Engineer: A tryptophan, the only one in the target, lies on a helical face of this LprI family lysozyme inhibitor from Pantoea. We have an antibody Fv against that face.

Target: MYGSQKKLGEQYAGIVVDTQRNWLKFRDGQCHLEAFAAKEGSNPYDFTTNLCIYRMDTERTAVLKLLPY

Starting Fv: VH: EVQLQQSGPELVKPGASVKMSCKASGYTFTSYYMHWVKQKPGQGLEWIGYIDPESGGTKYNEKFKGKATLTSDKSSSTAYMELSSLASEDSAVYYCAREDHDKIFQYWGQGTLVTVSA VL: NIMMTQSPSSLAVSAGEKVTMSCKSSQSLLDNDFLVYLLAWYQQKPGQSPKLLIYWADFQHSGVPDRFTGSGSGTDFTLTISSVQAEDLAVYYCHQYLLGHTFGGGTKLEIK

Predicted complex (target, then binder):
Amino acid sequence: MYGSQKKLGEQYAGIVVDTQRNWLKFRDGQCHLEAFAAKEGSNPYDFTTNLCIYRMDTERTAVLKLLPY
Amino acid sequence: EVQLQQSGPELVKPGASVKMSCKASGYTFTSYYMHWVKQKPGQGLEWIGYIDPESGGTKYNEKFKGKATLTSDKSSSTAYMELSSLASEDSAVYYCAREDHDKIFQYWGQGTLVTVSA
Amino acid sequence: NIMMTQSPSSLAVSAGEKVTMSCKSSQSLLDNDFLVYLLAWYQQKPGQSPKLLIYWADFQHSGVPDRFTGSGSGTDFTLTISSVQAEDLAVYYCHQYLLGHTFGGGTKLEIK
Repeated sequence: MYGSQKKLGEQYAGIVVDTQRNWLKFRDGQCHLEAFAAKEGSNPYDFTTNLCIYRMDTERTAVLKLLPY
Repeated sequence: EVQLQQSGPELVKPGASVKMSCKASGYTFTSYYMHWVKQKPGQGLEWIGYIDPESGGTKYNEKFKGKATLTSDKSSSTAYMELSSLASEDSAVYYCAREDHDKIFQYWGQGTLVTVSA
Repeated sequence: NIMMTQSPSSLAVSAGEKVTMSCKSSQSLLDNDFLVYLLAWYQQKPGQSPKLLIYWADFQHSGVPDRFTGSGSGTDFTLTISSVQAEDLAVYYCHQYLLGHTFGGGTKLEIK
């Protein structure tokens, strides 16, 4: 992925990094919403948060593979 | 309210061993790796290794293999580090730190001072 | 192994001044699968344990004052304090978490 970004130029690589930065904010917000009903620090809270992050990161990694190189 | 409470300071002789503890509260102990970090007086931070409290699996910085042994106890939510064959270079503050899901160390214990003195 | 180099080793400034400090890694800290930089900054005040300030090179951790910002890419990273306050007296460490964990040697900040 890093090599592919370099081939398309520095502007493209910068957009990818900024896009991932914004997506990470979205991920954290989404997983906060999914765990919201559970008490922070409880087993249900930690379990829900970690499953949400695992799901979203897995899906995002697959989407990132669709980017041009 | 995540808290990591470490055991008190240790004064030990060269060649001895010491075992220190890190008691976790305010979160699911088995859901996060526990890391250990060394800091010699007036010096920087050096990563020792981690333990997965769920499986008991460990990973060590190569520099600390044979020196440090990491264990944990699920029932007491406590992680342990044992340092063997103590020498003067082992005098330091030792921290436990909890990894979050993004591999950063958001929560740190207060540190355990180990002093190796003849 | 990824080596981390911080500079300067120490500096002293007056309250209200802008401070920058540098962290360089021996190889890129980009996670090639997730496309983020795995670089964090910690503050350690005298007699205290380290406190997380910044992660992913430029994400400010919750509760950290806005005057602390991270920047950089590849192998070159910077922590900036836009207007230093007396309570910022500390040693600052960078931390790579791409391959194992390595901390920089620290930058000691003193307030005149």

How should I read the trials?

Analyst: All structures and binding changes are computed predictions, with nothing measured in a lab. Each trial is compared with the incumbent, the best design so far. Numbering is sequential along each chain. Antibody residues carry HC or LC, for heavy or light chain; unlabelled residues, like that tryptophan, W23, are the target's.

Engineer: What does HC H101M+D102E do in CDR-H3?

Analyst: Predicted binding is far weaker. Originally HC H101 rests against I53, and HC D102 forms a salt bridge with R27 near the acidic D28 and D57. The variant has no reliable pose. Glutamate keeps the charge but reaches farther, which may misplace it.

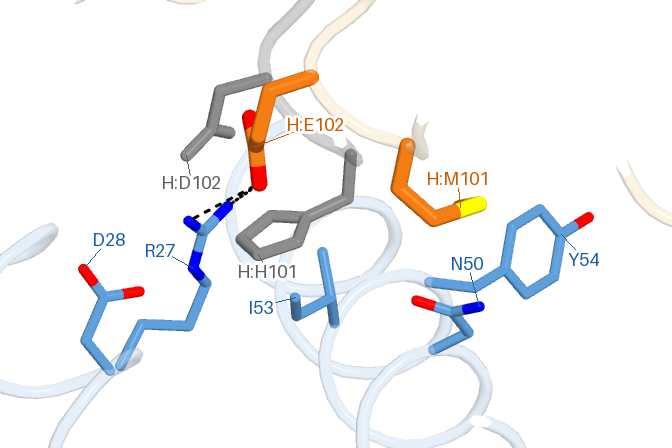
HC H101M+D102E near R27, D28 and I53, with old side chains gray, new ones orange and target residues blue. The close-ups each come from a single predicted structure, whose polar contacts are dashed; the text follows the consensus of the predictions, so the two can differ.

Engineer: And HC Y27D with LC L30I, in the first CDR of each chain?

Analyst: The pair is predicted to be harmless, but no gain. HC 27 only grazes G41 and D46 either way, and LC 30 keeps its contact with Y2. LC Y37 adds a hydrogen bond to Y2, yet the starting design remains the incumbent.

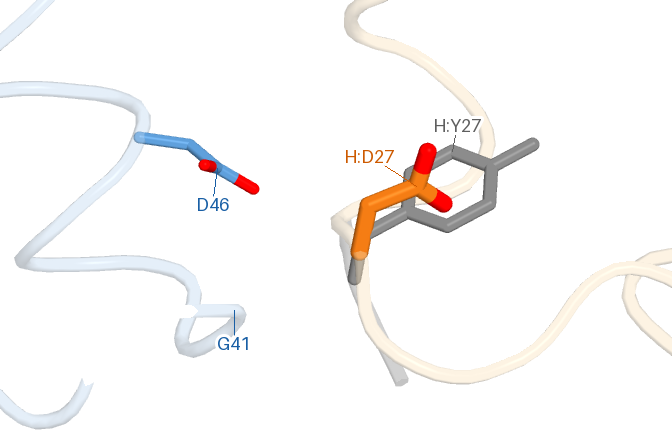
HC Y27D beside G41 and D46.

Engineer: How about HC Y32N+D102E?

Analyst: It is much less likely to bind, by the model, and its placement is uncertain. HC Y32, in CDR-H1, lies against D46 and hydrogen-bonds to it; asparagine may be too short for that. HC D102E recurs, making it a suspect without isolating it.

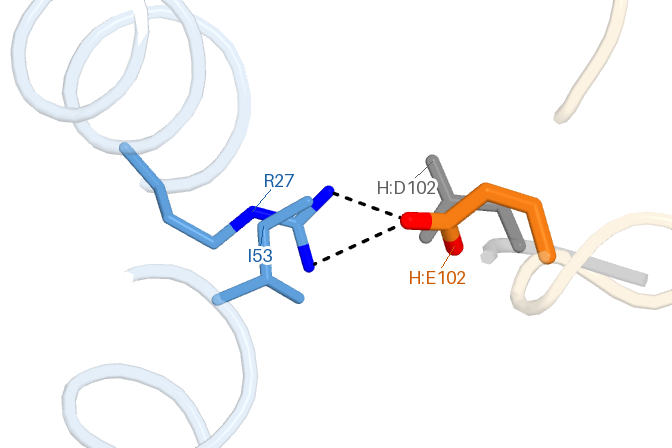
HC D102E with R27 and I53.

Engineer: What about LC N32F+L35G in CDR-L1?

Analyst: Predicted affinity is much lower, with no dependable pose. LC N32 has no steady contact, but LC L35 nestles against V16 and L64. Glycine removes that hydrophobic side chain and may loosen the loop.

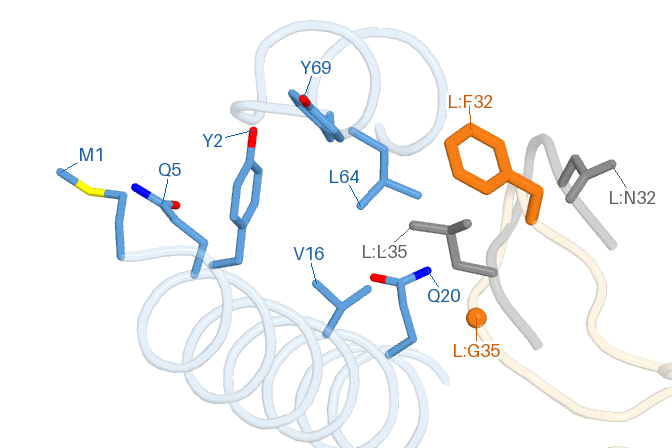
LC N32F+L35G near V16, Q20 and L64.

Engineer: And HC T28I+Y32W with LC F34R?

Analyst: They are predicted to be very harmful. Isoleucine lacks the hydroxyl with which HC T28 can hydrogen-bond to N43 and D46, and tryptophan enlarges another D46 partner. LC F34 sits against W23, L24, D57 and R60, where arginine might be repelled by R60. Without a trustworthy pose, these are guesses.

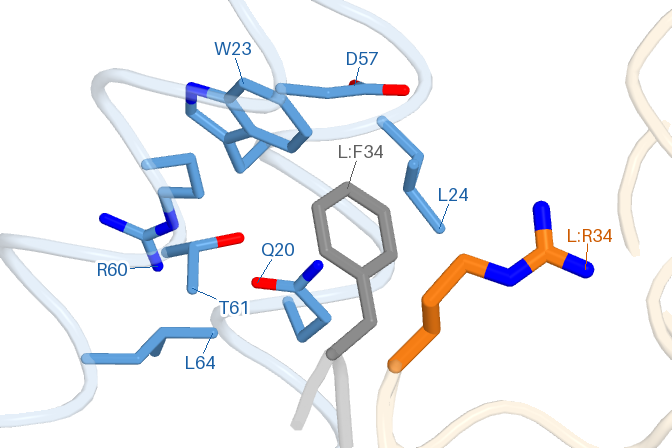
LC F34R among W23, L24, D57 and R60.

Engineer: What comes of LC F34L+V36I?

Analyst: It is predicted to boost binding and becomes the incumbent. LC L34 keeps the backbone hydrogen bond to Q20 and the contacts with W23, D57 and R60, but releases L24. LC I36 now presses on L24, which valine only brushed. LC D33 also reaches T61, LC W56 meets R27, and LC D58 adds a backbone hydrogen bond to R21. The two swaps plausibly share out the hydrophobic surface better, though neither can be credited alone.

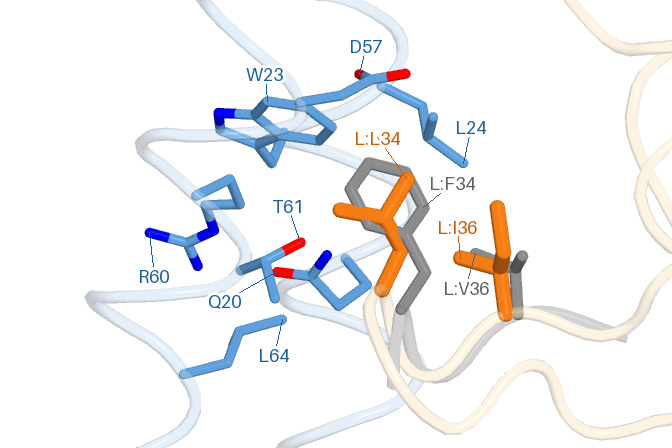
LC F34L+V36I beside Q20, W23, L24 and R60.

Engineer: On that incumbent, HC D102S with LC D58Y?

Analyst: Predicted binding is much weaker, and no pose is convincing. Both aspartates form salt bridges, HC D102 with R27 and LC D58, in CDR-L2, with R21. Neutral replacements cannot, which probably explains it.

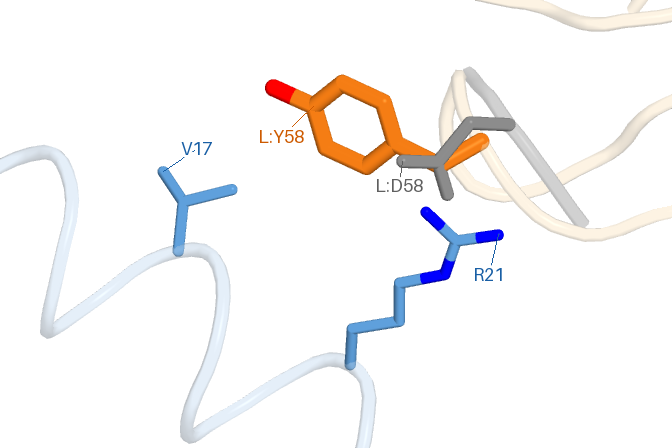
LC D58Y near V17 and R21.

Engineer: And HC T28S with LC L30D+L34I?

Analyst: These are predicted to diminish binding sharply, leaving the pose unresolved. Serine keeps the hydroxyl of HC T28 but drops a methyl near D46. Aspartate brings charge where LC L30 leans on Y2, and isoleucine at LC 34 branches closer to the backbone, perhaps fitting W23 poorly. Any could contribute.

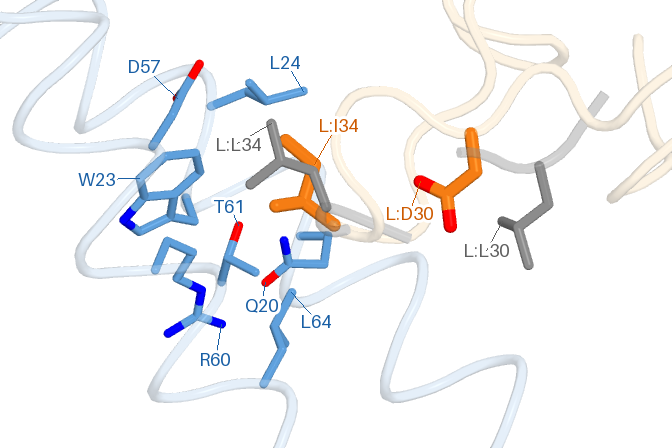
LC L30D+L34I, with Q20, W23, D57 and R60 drawn.

Engineer: What about HC S31N+E54G+Q106D, one swap in each heavy CDR?

Analyst: Predicted affinity is higher, and all three pass into the new incumbent. HC S31 only skims D46 and N50, whereas HC N31 hydrogen-bonds to N43 and D46, its amide able both to donate and to accept. HC T28 shifts from those residues' side chains to the backbone of G41 and N43. HC 54 and HC 106 have no steady contact before or after, so the asparagine is the likeliest contributor, though unproven.

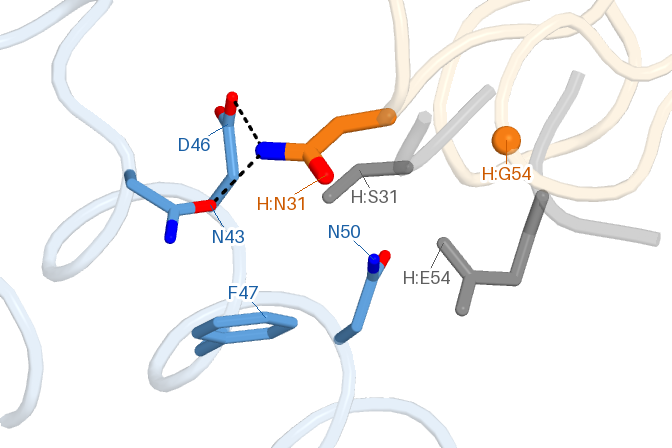
HC S31N+E54G, with N43, D46 and N50 drawn.

Engineer: How does HC Y32F with LC I36M fare?

Analyst: It is less likely to bind, by the model. Phenylalanine still touches D46 but has no hydroxyl to bond with it, and HC T28 trades its backbone partners for D46 again. LC M36 keeps L24 and adds Q20, so the lost hydroxyl is the more obvious suspect.

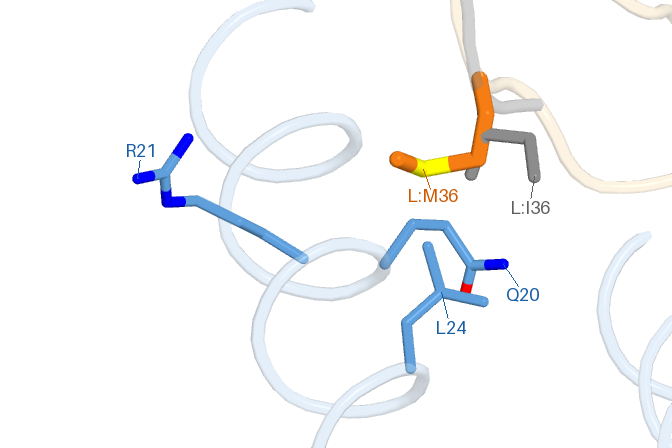
LC I36M near Q20, R21 and L24.

Engineer: And LC L35Y+D58N?

Analyst: That pair is predicted to be harmful. In the incumbent, LC L35 contacts V16, L64 and Y69; tyrosine retains only V16. LC N58 hydrogen-bonds to R21 but forfeits the salt bridge. Either loss could matter.

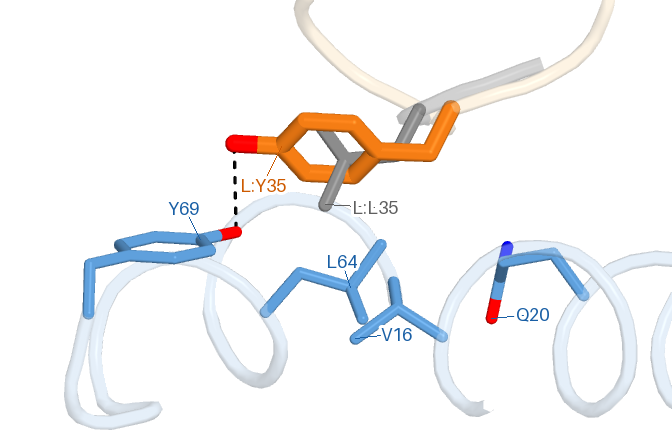
LC L35Y with V16, L64 and Y69.

Engineer: What happens with HC T28N and LC W56Q?

Analyst: Predicted affinity is far lower. HC N28 keeps the backbone-to-backbone bond with G41 and bonds to N43, but loses threonine's side-chain bonds to the target backbone. LC Q56, in CDR-L2, still touches L24, presumably covering it less well than tryptophan. These modest contact changes don't fully explain so large a drop.

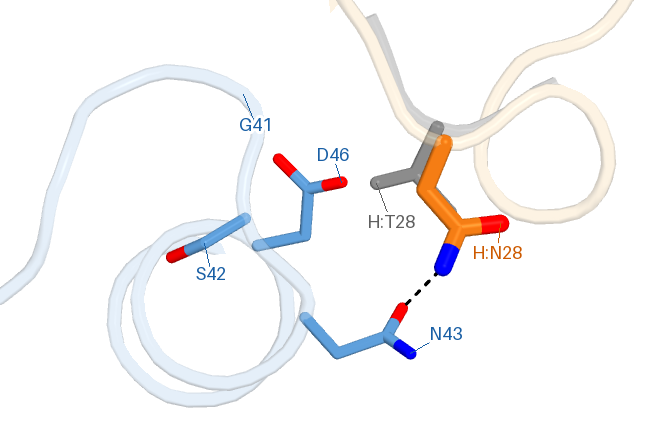
HC T28N beside G41, S42, N43 and D46.

Engineer: HC D102Y with LC L35V?

Analyst: Binding is predicted to be far weaker. HC Y102 lies against D28 and I53 but gives up the R27 salt bridge. The shorter LC V35 reaches only V16, and LC D33 leaves T61. New contacts, from HC H101 to D46 and LC W56 to D28, apparently cannot compensate.

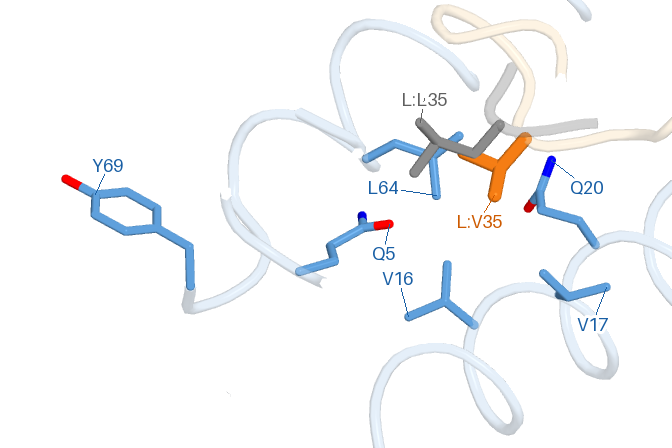
LC L35V near V16, L64 and Y69.

Engineer: And HC N31G+D102N with LC L35Y?

Analyst: They are predicted to diminish binding greatly. HC G31 loses the bonds to N43 and D46, and HC T28 returns to them. HC N102 offers R27 only a neutral hydrogen bond, and LC Y35 again touches just V16. The drop exceeds that of LC L35Y+D58N, suggesting the heavy-chain swaps add a cost.

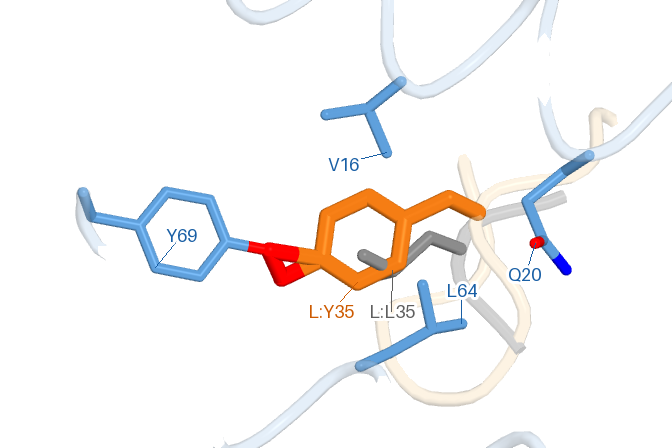
LC L35Y with V16, Q20, L64 and Y69.

Engineer: What of HC Y27I with LC F59I?

Analyst: Predicted binding is weaker. HC 27 still just grazes G41. In CDR-L2, LC F59 spans R21, L24 and K25, but isoleucine misses K25, and LC I36 loses L24. The ring's breadth probably suits the long carbon stems of arginine and lysine.

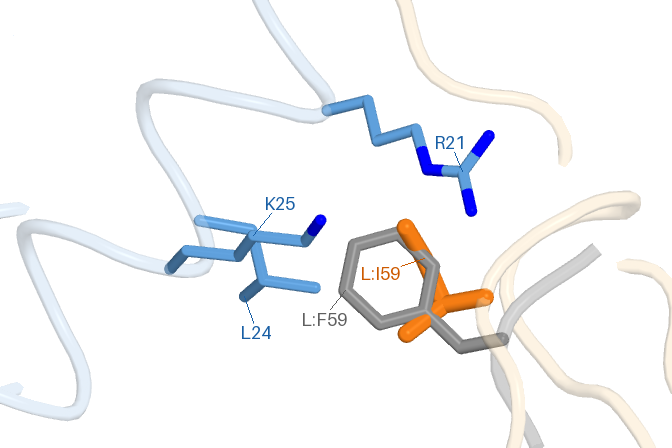
LC F59I against R21, L24 and K25.

Engineer: And HC Y32D with LC D58W?

Analyst: The variant is far less likely to bind, by the model, and has no credible pose. HC D32 would put negative charge beside D46, while LC W58 removes the acid paired with R21. Both look unfavorable.

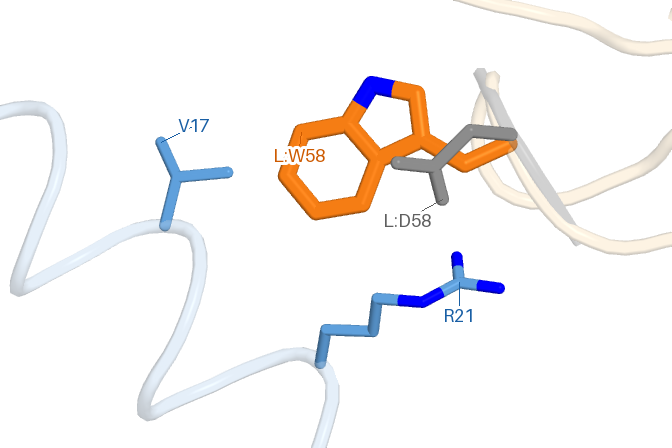
LC D58W near V17 and R21, with the variant overlaid on the earlier design's pose.

Engineer: Which design is best overall?

Analyst: The one carrying HC S31N+E54G+Q106D and LC F34L+V36I. Its predicted binding is far stronger than the start's, though confidence in the modelled interface is only moderate.

Its sequence: VH: EVQLQQSGPELVKPGASVKMSCKASGYTFTNYYMHWVKQKPGQGLEWIGYIDPGSGGTKYNEKFKGKATLTSDKSSSTAYMELSSLASEDSAVYYCAREDHDKIFDYWGQGTLVTVSA VL: NIMMTQSPSSLAVSAGEKVTMSCKSSQSLLDNDLLIYLLAWYQQKPGQSPKLLIYWADFQHSGVPDRFTGSGSGTDFTLTISSVQAEDLAVYYCHQYLLGHTFGGGTKLEIK

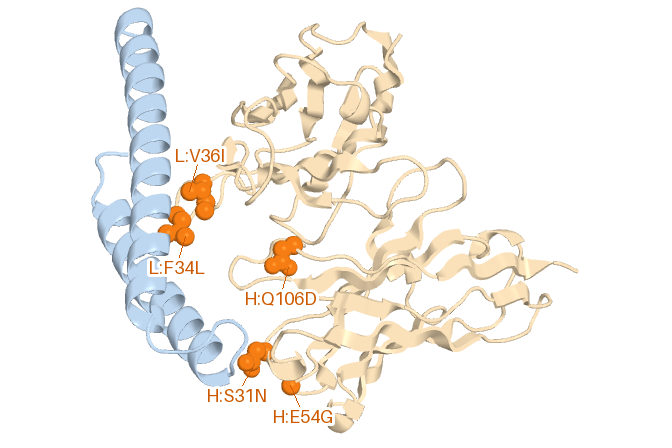
The whole final complex, with the target pale blue, the binder pale orange and side chains changed from the start as orange spheres.

Engineer: So what does this target want from a binder?

Analyst: Every trial combines swaps, so single-position preferences are inferences. The predictions favor aliphatic side chains in CDR-L1: leucine at LC 34 against W23, leucine at LC 35 across V16, L64 and Y69, and isoleucine at LC 36 on L24. Aromatics at LC 56 and LC 59 cover L24 and its neighbors.

They also favor short acids at HC 102 and LC 58, paired with R27 and R21, and hydrogen-bonding side chains around G41, N43 and D46: HC T28, HC N31 and HC Y32. HC 27 looks more tolerant.

They argue against neutralizing either aspartate, lengthening HC D102, resizing LC L35, removing the HC Y32 hydroxyl, or placing like charges beside D46 or R60.